Minibinder mutations against a Burkholderiaceae universal stress protein

Target, a universal stress protein from Burkholderiaceae: MYDNIVVALDGSEASKCALSEAIQLARLAHGKLTAVYVLDQSAAFTYAGACDPHLLTDAARQVGQSLLDGALAQMRELDVTGEAEIVETQGIAEDIAGALIRCVQRRGADLLVMGTHGRRGVRRMVIGSVAERCVRLATCPVLLIREEAKTEHDTPA

Starting binder: SDPGDTVELIARIGEPEPLLYRVRVGGREYFIALPASVYEDVFRNMPESEIRELRRLAEDEEFKRHFAALPLVKLLLRIIEEREREQ

The two are predicted to dock like this:
Amino acid sequence: MYDNIVVALDGSEASKCALSEAIQLARLAHGKLTAVYVLDQSAAFTYAGACDPHLLTDAARQVGQSLLDGALAQMRELDVTGEAEIVETQGIAEDIAGALIRCVQRRGADLLVMGTHGRRGVRRMVIGSVAERCVRLATCPVLLIREEAKTEHDTPA
Amino acid sequence: SDPGDTVELIARIGEPEPLLYRVRVGGREYFIALPASVYEDVFRNMPESEIRELRRLAEDEEFKRHFAALPLVKLLLRIIEEREREQ
Repeated sequence: MYDNIVVALDGSEASKCALSEAIQLARLAHGKLTAVYVLDQSAAFTYAGACDPHLLTDAARQVGQSLLDGALAQMRELDVTGEAEIVETQGIAEDIAGALIRCVQRRGADLLVMGTHGRRGVRRMVIGSVAERCVRLATCPVLLIREEAKTEHDTPA
Repeated sequence: SDPGDTVELIARIGEPEPLLYRVRVGGREYFIALPASVYEDVFRNMPESEIRELRRLAEDEEFKRHFAALPLVKLLLRIIEEREREQ
């Protein structure tokens, strides 16, 4: 059980924590881990009149690849053999959660690990809209990781 | 189990599923969502005698809440124990 794990990355602190937990889960389960970054095409639609759409897509792809390279380095450091994949949203109807679940299903994953929230602010009691959509669409368990409180600058009350 | 450890149903994202649990173990907090297919898969791979007992307990809401989360919680506890051993 939990032999084939997908972890979603978006550069948020929550997704970094999710990656750390997913690596340990894969190590203990002797499973494979795939780190996934979703390239959301909606940014290209927003800026189409101002910029070359390929320039916007290339910049976002570079961010995603940098995150995935970091994830692969962490997996290697902890002796977890894994993969990384950039998944692009397809058409105007598919959102980030839809692309994630499509990837989970295609890879036959039996666990999805992700942050409770994306790059937007933290809500203590509420999971973010991407996470909620993933939970509704998933056919496997979803483990949601909340970022830990910062110890150096901000201490929660 | 540790007196501070809990598995608590905190939301029904859909009706009747998926269910969202808050899991507090080893001073750490996790959130686990389980789709209906997880229940079916557990039953498919279980001996008939255990299935019969679980079907008898299937209407117990407290049992349903904990049973579906148990395999993942056990794995998370092993992670925490290893981290403490390596400190």

All structures and all changes in binding described here were computed, and none was checked by experiment.

Trial 1. A69T and L76A, made in the starting binder, increased predicted affinity. Both positions lay in the binder's third helix, and neither had held a steady target contact. The new Thr69 packed against target Leu25, plausibly through its methyl group, while Ala76 stayed off the interface. The gain could not be assigned to either mutation, and both were carried forward in the template, the best design so far.

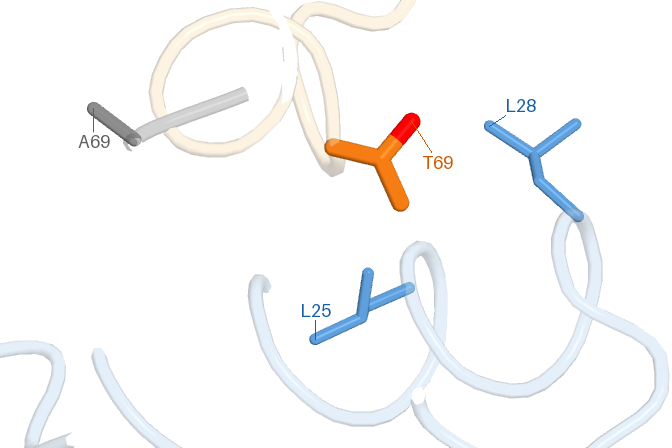
A69T near target Leu25 and Leu28, with the old binder laid onto the new pose, the old side chain in gray, the new one in orange and target residues in blue. These views use one predicted model apiece and draw its polar contacts as dashes; the description keeps to bonds found in a majority of the models.

Trial 2. E29R gave a large predicted loss. Glu29, on the binder's third strand, had formed a salt bridge with target Arg146, and with arginine in its place the binder could not be positioned reliably on the target. The charge reversal probably turned an attraction into a repulsion. The template was kept.

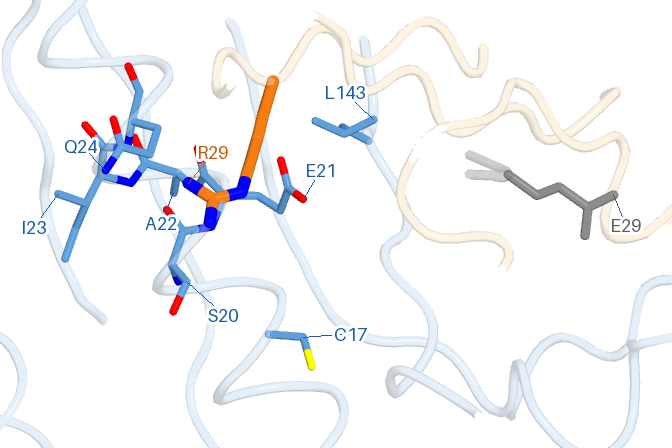
E29R on the template's pose, with target residues including Ser20, Glu21, Gln24 and Leu143.

Trial 3. S1G, F43Y, F67R and A68L were together disfavored by the calculation. In the third helix, Leu68 rested on target Glu21 and Gln24, which alanine had only grazed, but Arg67 lost phenylalanine's faint contact with Glu21. In the first helix, Tyr43 gave up the packing of Phe43 against target Met1. Binder position 1 made no steady contact in either form. Binder Phe63 and Leu72 also came away from target Leu28 and Leu25, respectively, so lost hydrophobic packing may have outweighed the closer fit at 68. None of the mutations was retained.

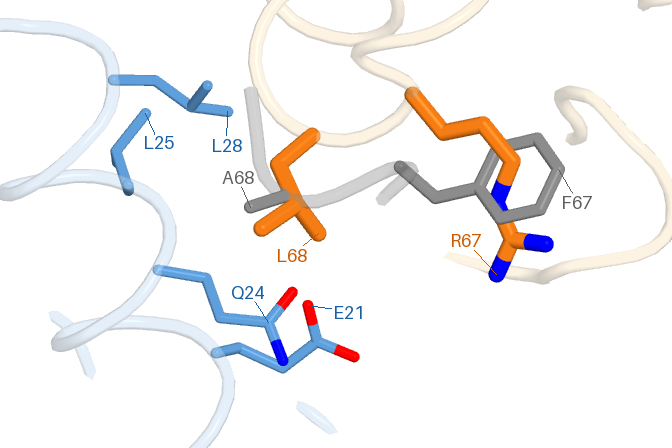
A68L and F67R beside target Glu21, Gln24, Leu25 and Leu28.

Trial 4. Y39K, H66E, A68P and T69A produced a predicted gain. Pro68 packed against Glu21, Gln24 and Leu25 on a target helix that Ala68 had scarcely reached. Proline often suits the start of a helix, and its compact ring may have supplied a rigid contact surface here. Glu66, in the preceding binder loop, lost the histidine's hydrogen bond to target Arg27, and the restored Ala69 only brushed target Leu25 and Leu28. Position 39 in the binder's first helix remained out of contact. No single mutation could be credited, and all four entered the template.

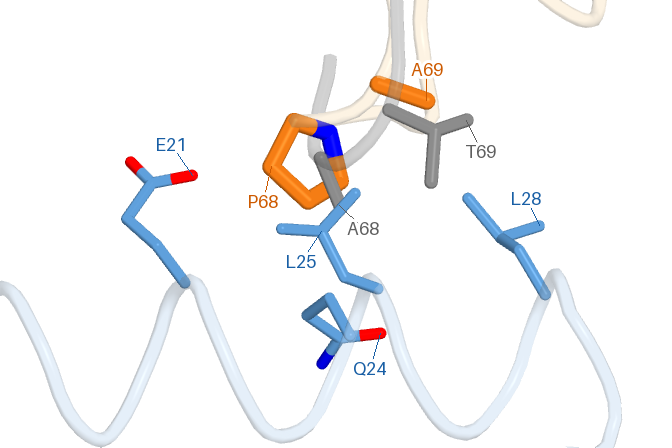
A68P and T69A facing target Glu21, Gln24, Leu25 and Leu28.

Trial 5. With P18M, F31M, P35R and V38Y, predicted affinity decreased sharply. Met18, in a loop, still met target Val135, and Tyr38, in the first helix, still met target Pro141. On the third strand, Met31 kept its packing on target Val126 and Leu144 and its backbone hydrogen bond to Leu144, but lost Arg146. Binder Pro35 had sat against the target loop at Thr139 and Cys140, whereas Arg35 only skimmed Ala138 and Thr139. Binder Ile13 also lost its packing on target Val135. A long, charged side chain may have fitted poorly where proline had been, although the trial did not isolate this. The template stood.

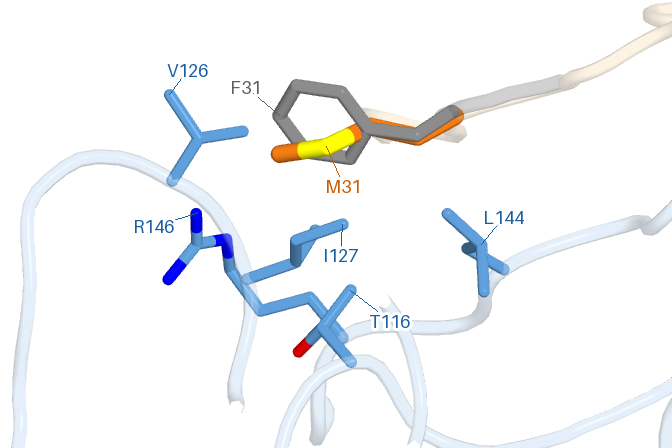
F31M among target Thr116, Val126, Ile127, Leu144 and Arg146.

Trial 6. The pair F31M and L72Q was strongly disfavored by the calculation. In the template, Phe31 lay against target Val126, Leu144 and Arg146, and Leu72 in the third helix lay against target Tyr2 and Leu25. The variant gave no trustworthy model of the complex, so its contacts could not be read. Removing an aromatic ring from one largely nonpolar patch while placing a polar amide in another might have weakened both. The pair was dropped.

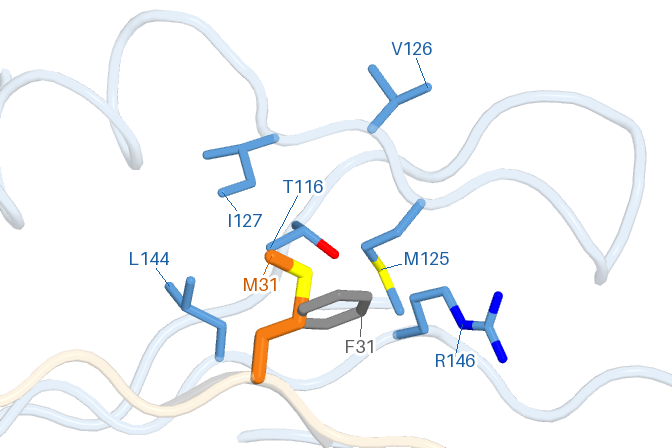
F31M with target Thr116, Met125, Val126, Ile127, Leu144 and Arg146.

Trial 7. A33G alone increased predicted affinity. This third-strand residue kept its backbone hydrogen bond with target Val142 but, without the methyl group, no longer touched target Val135. Elsewhere, binder Pro18 gained packing on target Arg136, and binder Leu20 on target Ile127. Removing the side chain may have let the neighboring parts of the binder settle closer, outweighing the usual cost of glycine in a strand. Gly33 joined the template.

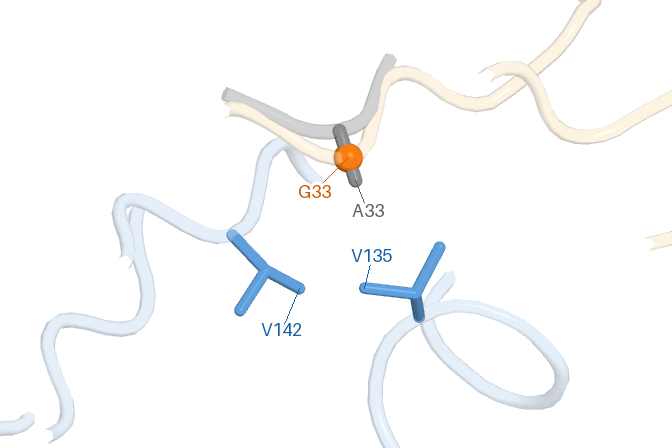
A33G next to target Val135 and Val142.

Trial 8. A76L, a return to the starting residue, caused a large predicted loss. Neither side chain at this third-helix position made steady contact with the target. Binder Pro68 lost its packing on target Leu25, while binder Ser37 gained a hydrogen bond to the backbone of target Thr139. These shifts did not readily explain so large an effect, though the bulkier leucine may have altered how the helix sat. The result suggested that L76A had contributed in trial 1, and Ala76 was kept.

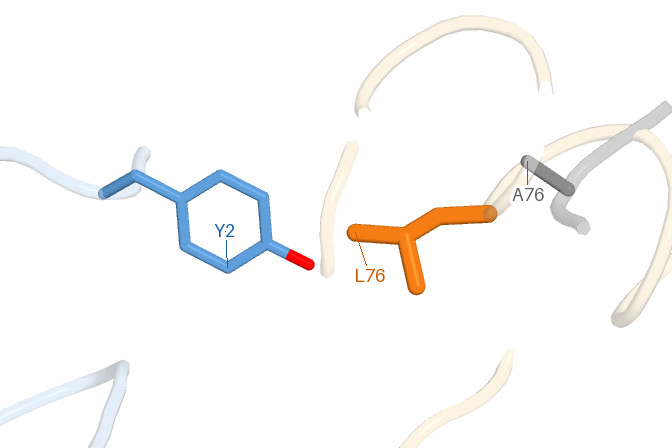
A76L with target Tyr2.

Trial 9. L20K, Y30L, F31L and I32V greatly decreased predicted affinity. Leu20, on the binder's second strand, had covered target Ile127. Along the third strand, Tyr30 had contacted target Leu143 and Ile145, Ile32 had contacted target Leu143, and Phe31 had reached target Thr116, Val126, Ile127, Leu144 and Arg146. No reliable bound arrangement emerged for the variant. Shrinking three consecutive side chains and adding a charge probably left this mostly hydrophobic surface poorly matched. The template was unchanged.

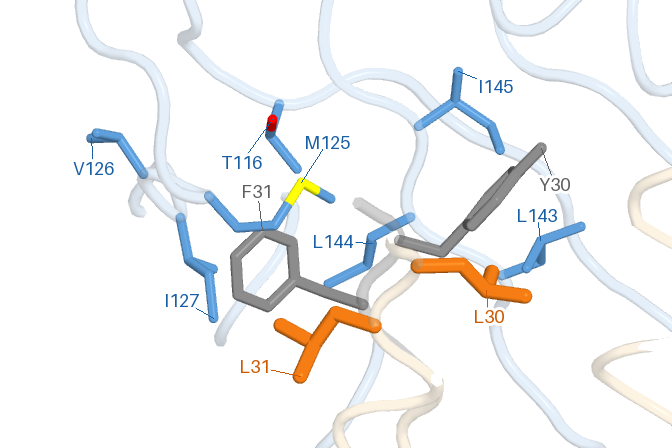
F31L and Y30L with target residues including Val126, Ile127, Leu143, Leu144 and Ile145.

Trial 10. P68A with L72Y led to a predicted loss. Ala68 held on to target Gln24 and Leu25 but not Glu21. Tyr72 stayed on target Tyr2, but contacted target Pro141 in place of Leu111. Either the loss of the proline ring or a poorer fit of the larger, more polar tyrosine could have been responsible. Pro68 and Leu72 remained in the template.

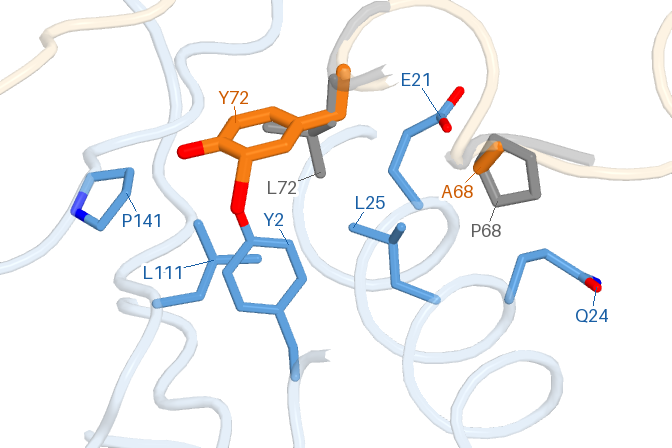
L72Y and P68A with target Tyr2, Glu21, Gln24, Leu25, Leu111 and Pro141.

Trial 11. S37D left predicted affinity essentially unchanged. Neither serine nor aspartate at this position in the first helix engaged the target steadily, so the added charge presumably stayed in solvent. The mutation was not carried forward.

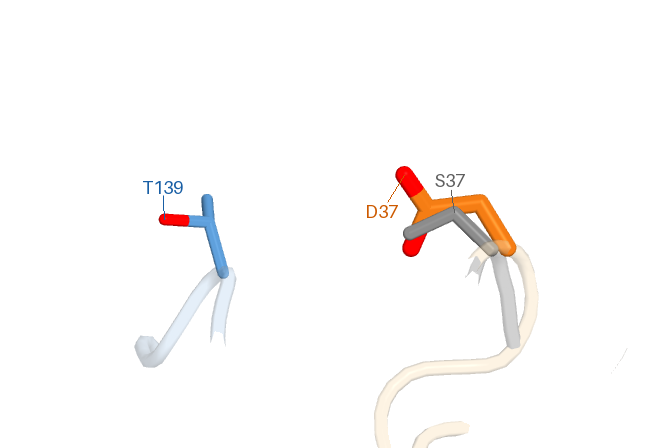
S37D near target Thr139.

Trial 12. P71A was favored by the calculation. Position 71, in the third helix, had no steady target contact before or after. However, binder Tyr30 gained a hydrogen bond and packing with target Glu21, and binder Glu66 gained packing with target Leu28. Alanine restores a backbone amide hydrogen and suits a helix well, so it may have improved the placement of nearby interface residues. This variant became the template.

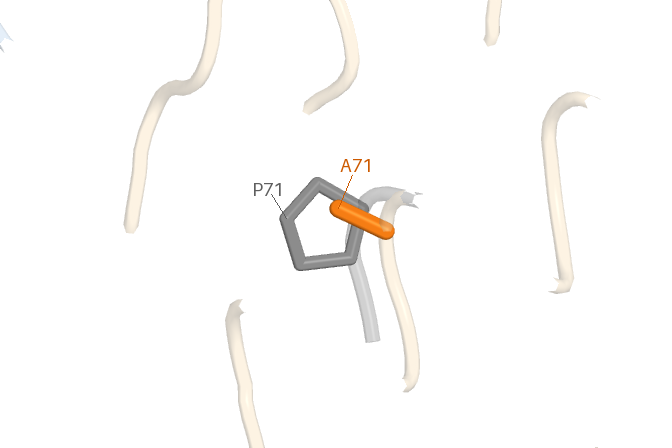
P71A, with no target residue near enough to be drawn.

Trial 13. F31M and L34M made little difference to predicted affinity. Met31 preserved the backbone hydrogen bond with target Leu144 and the packing on Thr116 and Leu144, exchanging target Val126 and Arg146 for Ile127. Further along the strand, Met34 covered target Pro141 as leucine had. Flexible hydrophobic side chains thus seemed acceptable at both sites. This pointed toward the accompanying mutations as causes of the losses in trials 5 and 6, although the template had since changed. Neither methionine was adopted.

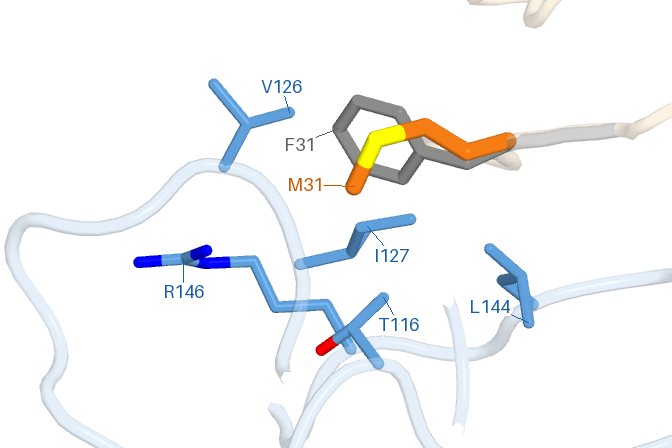
F31M surrounded by target Thr116, Val126, Ile127, Leu144 and Arg146.

Trial 14. A69V decreased predicted affinity. Valine packed against target Leu25 and Leu28, which alanine had touched only lightly, but binder Leu72 lost its own contact with Leu25. A beta-branched side chain is less suited to a helix and may have crowded its neighbor. Threonine, also beta-branched, had been part of a gain in trial 1, but only alongside L76A, and its removal had been part of another gain. Ala69 stayed.

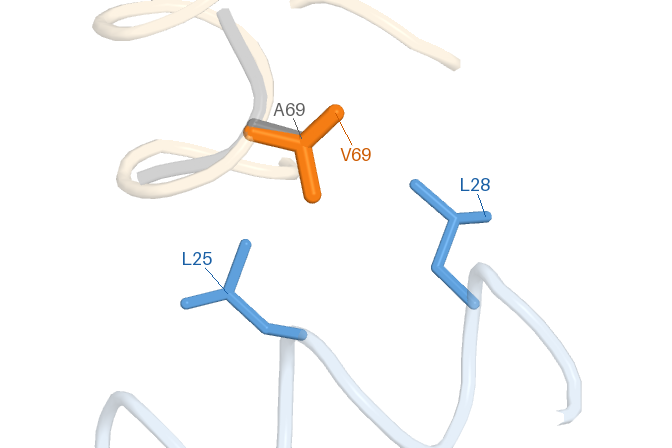
A69V against target Leu25 and Leu28.

Trial 15. F31I, F67Y, A69P and L72A resulted in a large predicted loss. Ile31 kept the backbone hydrogen bond and packing with target Leu144 and reached Ile127, but left Thr116, Val126 and Arg146. Ala72 lost all of leucine's contacts with target Tyr2, Leu25 and Leu111. Binder Tyr30 parted from target Glu21, and binder Glu66 from target Leu28. New packing did appear, with binder Tyr67 on target Leu28, binder Pro69 on target Glu21 and Leu25, binder Leu70 on target Leu25, and binder Pro35 on target Ala138. It apparently could not replace what was lost, with the Leu72 side chain a plausible part of the deficit. The variant was set aside.

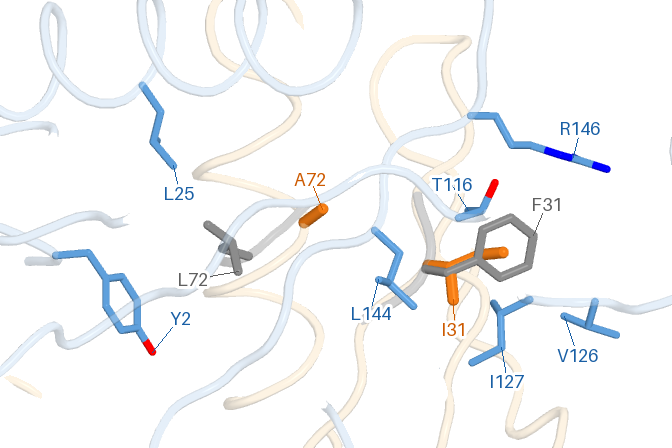
F31I and L72A with target residues including Tyr2, Leu25, Val126, Ile127 and Leu144.

Trial 16. F31Y, I32L, L34I and E66N were roughly neutral in the calculation. Tyr31 retained the backbone hydrogen bond and packing on target Thr116, Val126 and Leu144, though not Arg146. Binder Leu32 and Ile34 still met target Leu143 and Pro141, respectively. Like glutamate, Asn66 contacted target Leu28 and hydrogen-bonded to Gln24, now through that residue's backbone, and it also packed on Gln24. These conservative changes seemed to preserve the fit. The salt bridge from binder Glu29 to target Arg146 disappeared, suggesting that the loss in trial 2 owed more to the introduced arginine than to the missing bridge. The template was retained.

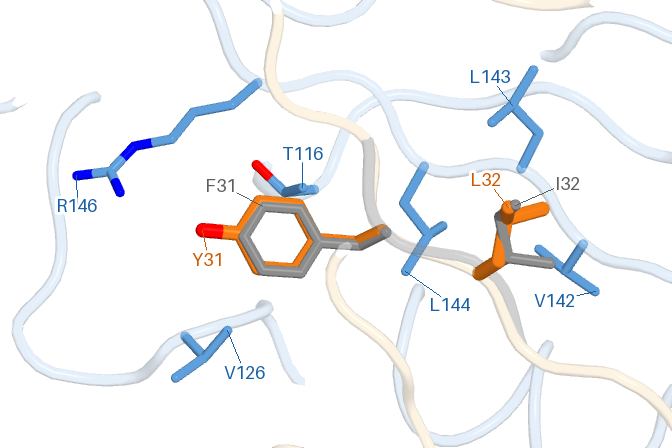
F31Y and I32L with target Thr116, Val126, Val142, Leu143, Leu144 and Arg146.

The best design was the template from trial 12, which carried A33G, Y39K, H66E, A68P, P71A and L76A. It showed a large predicted gain over the starting binder, and its interface was modelled with confidence.

Final binder: SDPGDTVELIARIGEPEPLLYRVRVGGREYFIGLPASVKEDVFRNMPESEIRELRRLAEDEEFKREFPALALVKLALRIIEEREREQ

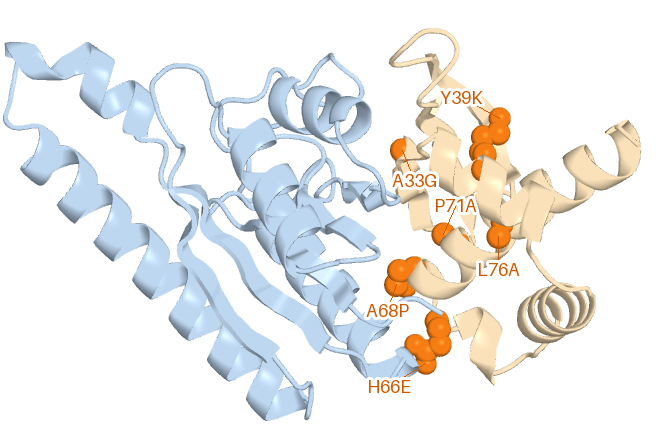
The whole final complex, with the target in pale blue, the binder in pale orange and side chains that differ from the start as orange spheres.

The predictions favored a binder strand paired with the target's strand, through backbone hydrogen bonds from binder positions 31 and 33 to target Leu144 and Val142. Position 31 suited a large, mostly nonpolar side chain, with phenylalanine, methionine and tyrosine all appearing in comparable designs. Positions 32 and 34 accepted similar-sized hydrophobic replacements, and glycine was preferred to alanine at 33. Binder Tyr30 combined hydrophobic packing with a hydrogen bond to target Glu21, while binder Arg28 and Glu29 complemented the charges of target Glu21 and Arg146. Around this strand, nonpolar binder residues Ile13, Pro18, Leu20, Pro35 and Val38 covered target Ile127, Val135 and the loop from Thr139 to Pro141.

On the target helix from Glu21 to Leu28, the favored designs placed Phe63, a polar residue at 66, a compact Pro68 and an aliphatic Leu72 that also reached target Tyr2 and Leu111. Single mutations supported alanine at binder positions 69, 71 and 76, despite little or no direct contact. The calculations disfavored arginine at 29, valine at 69, proline at 71 and leucine at 76. Less certainly, because these mutations came in groups, they also argued against replacing Leu72, putting a positive charge at 20 or 35, and shrinking the side chains at 30 to 32 together.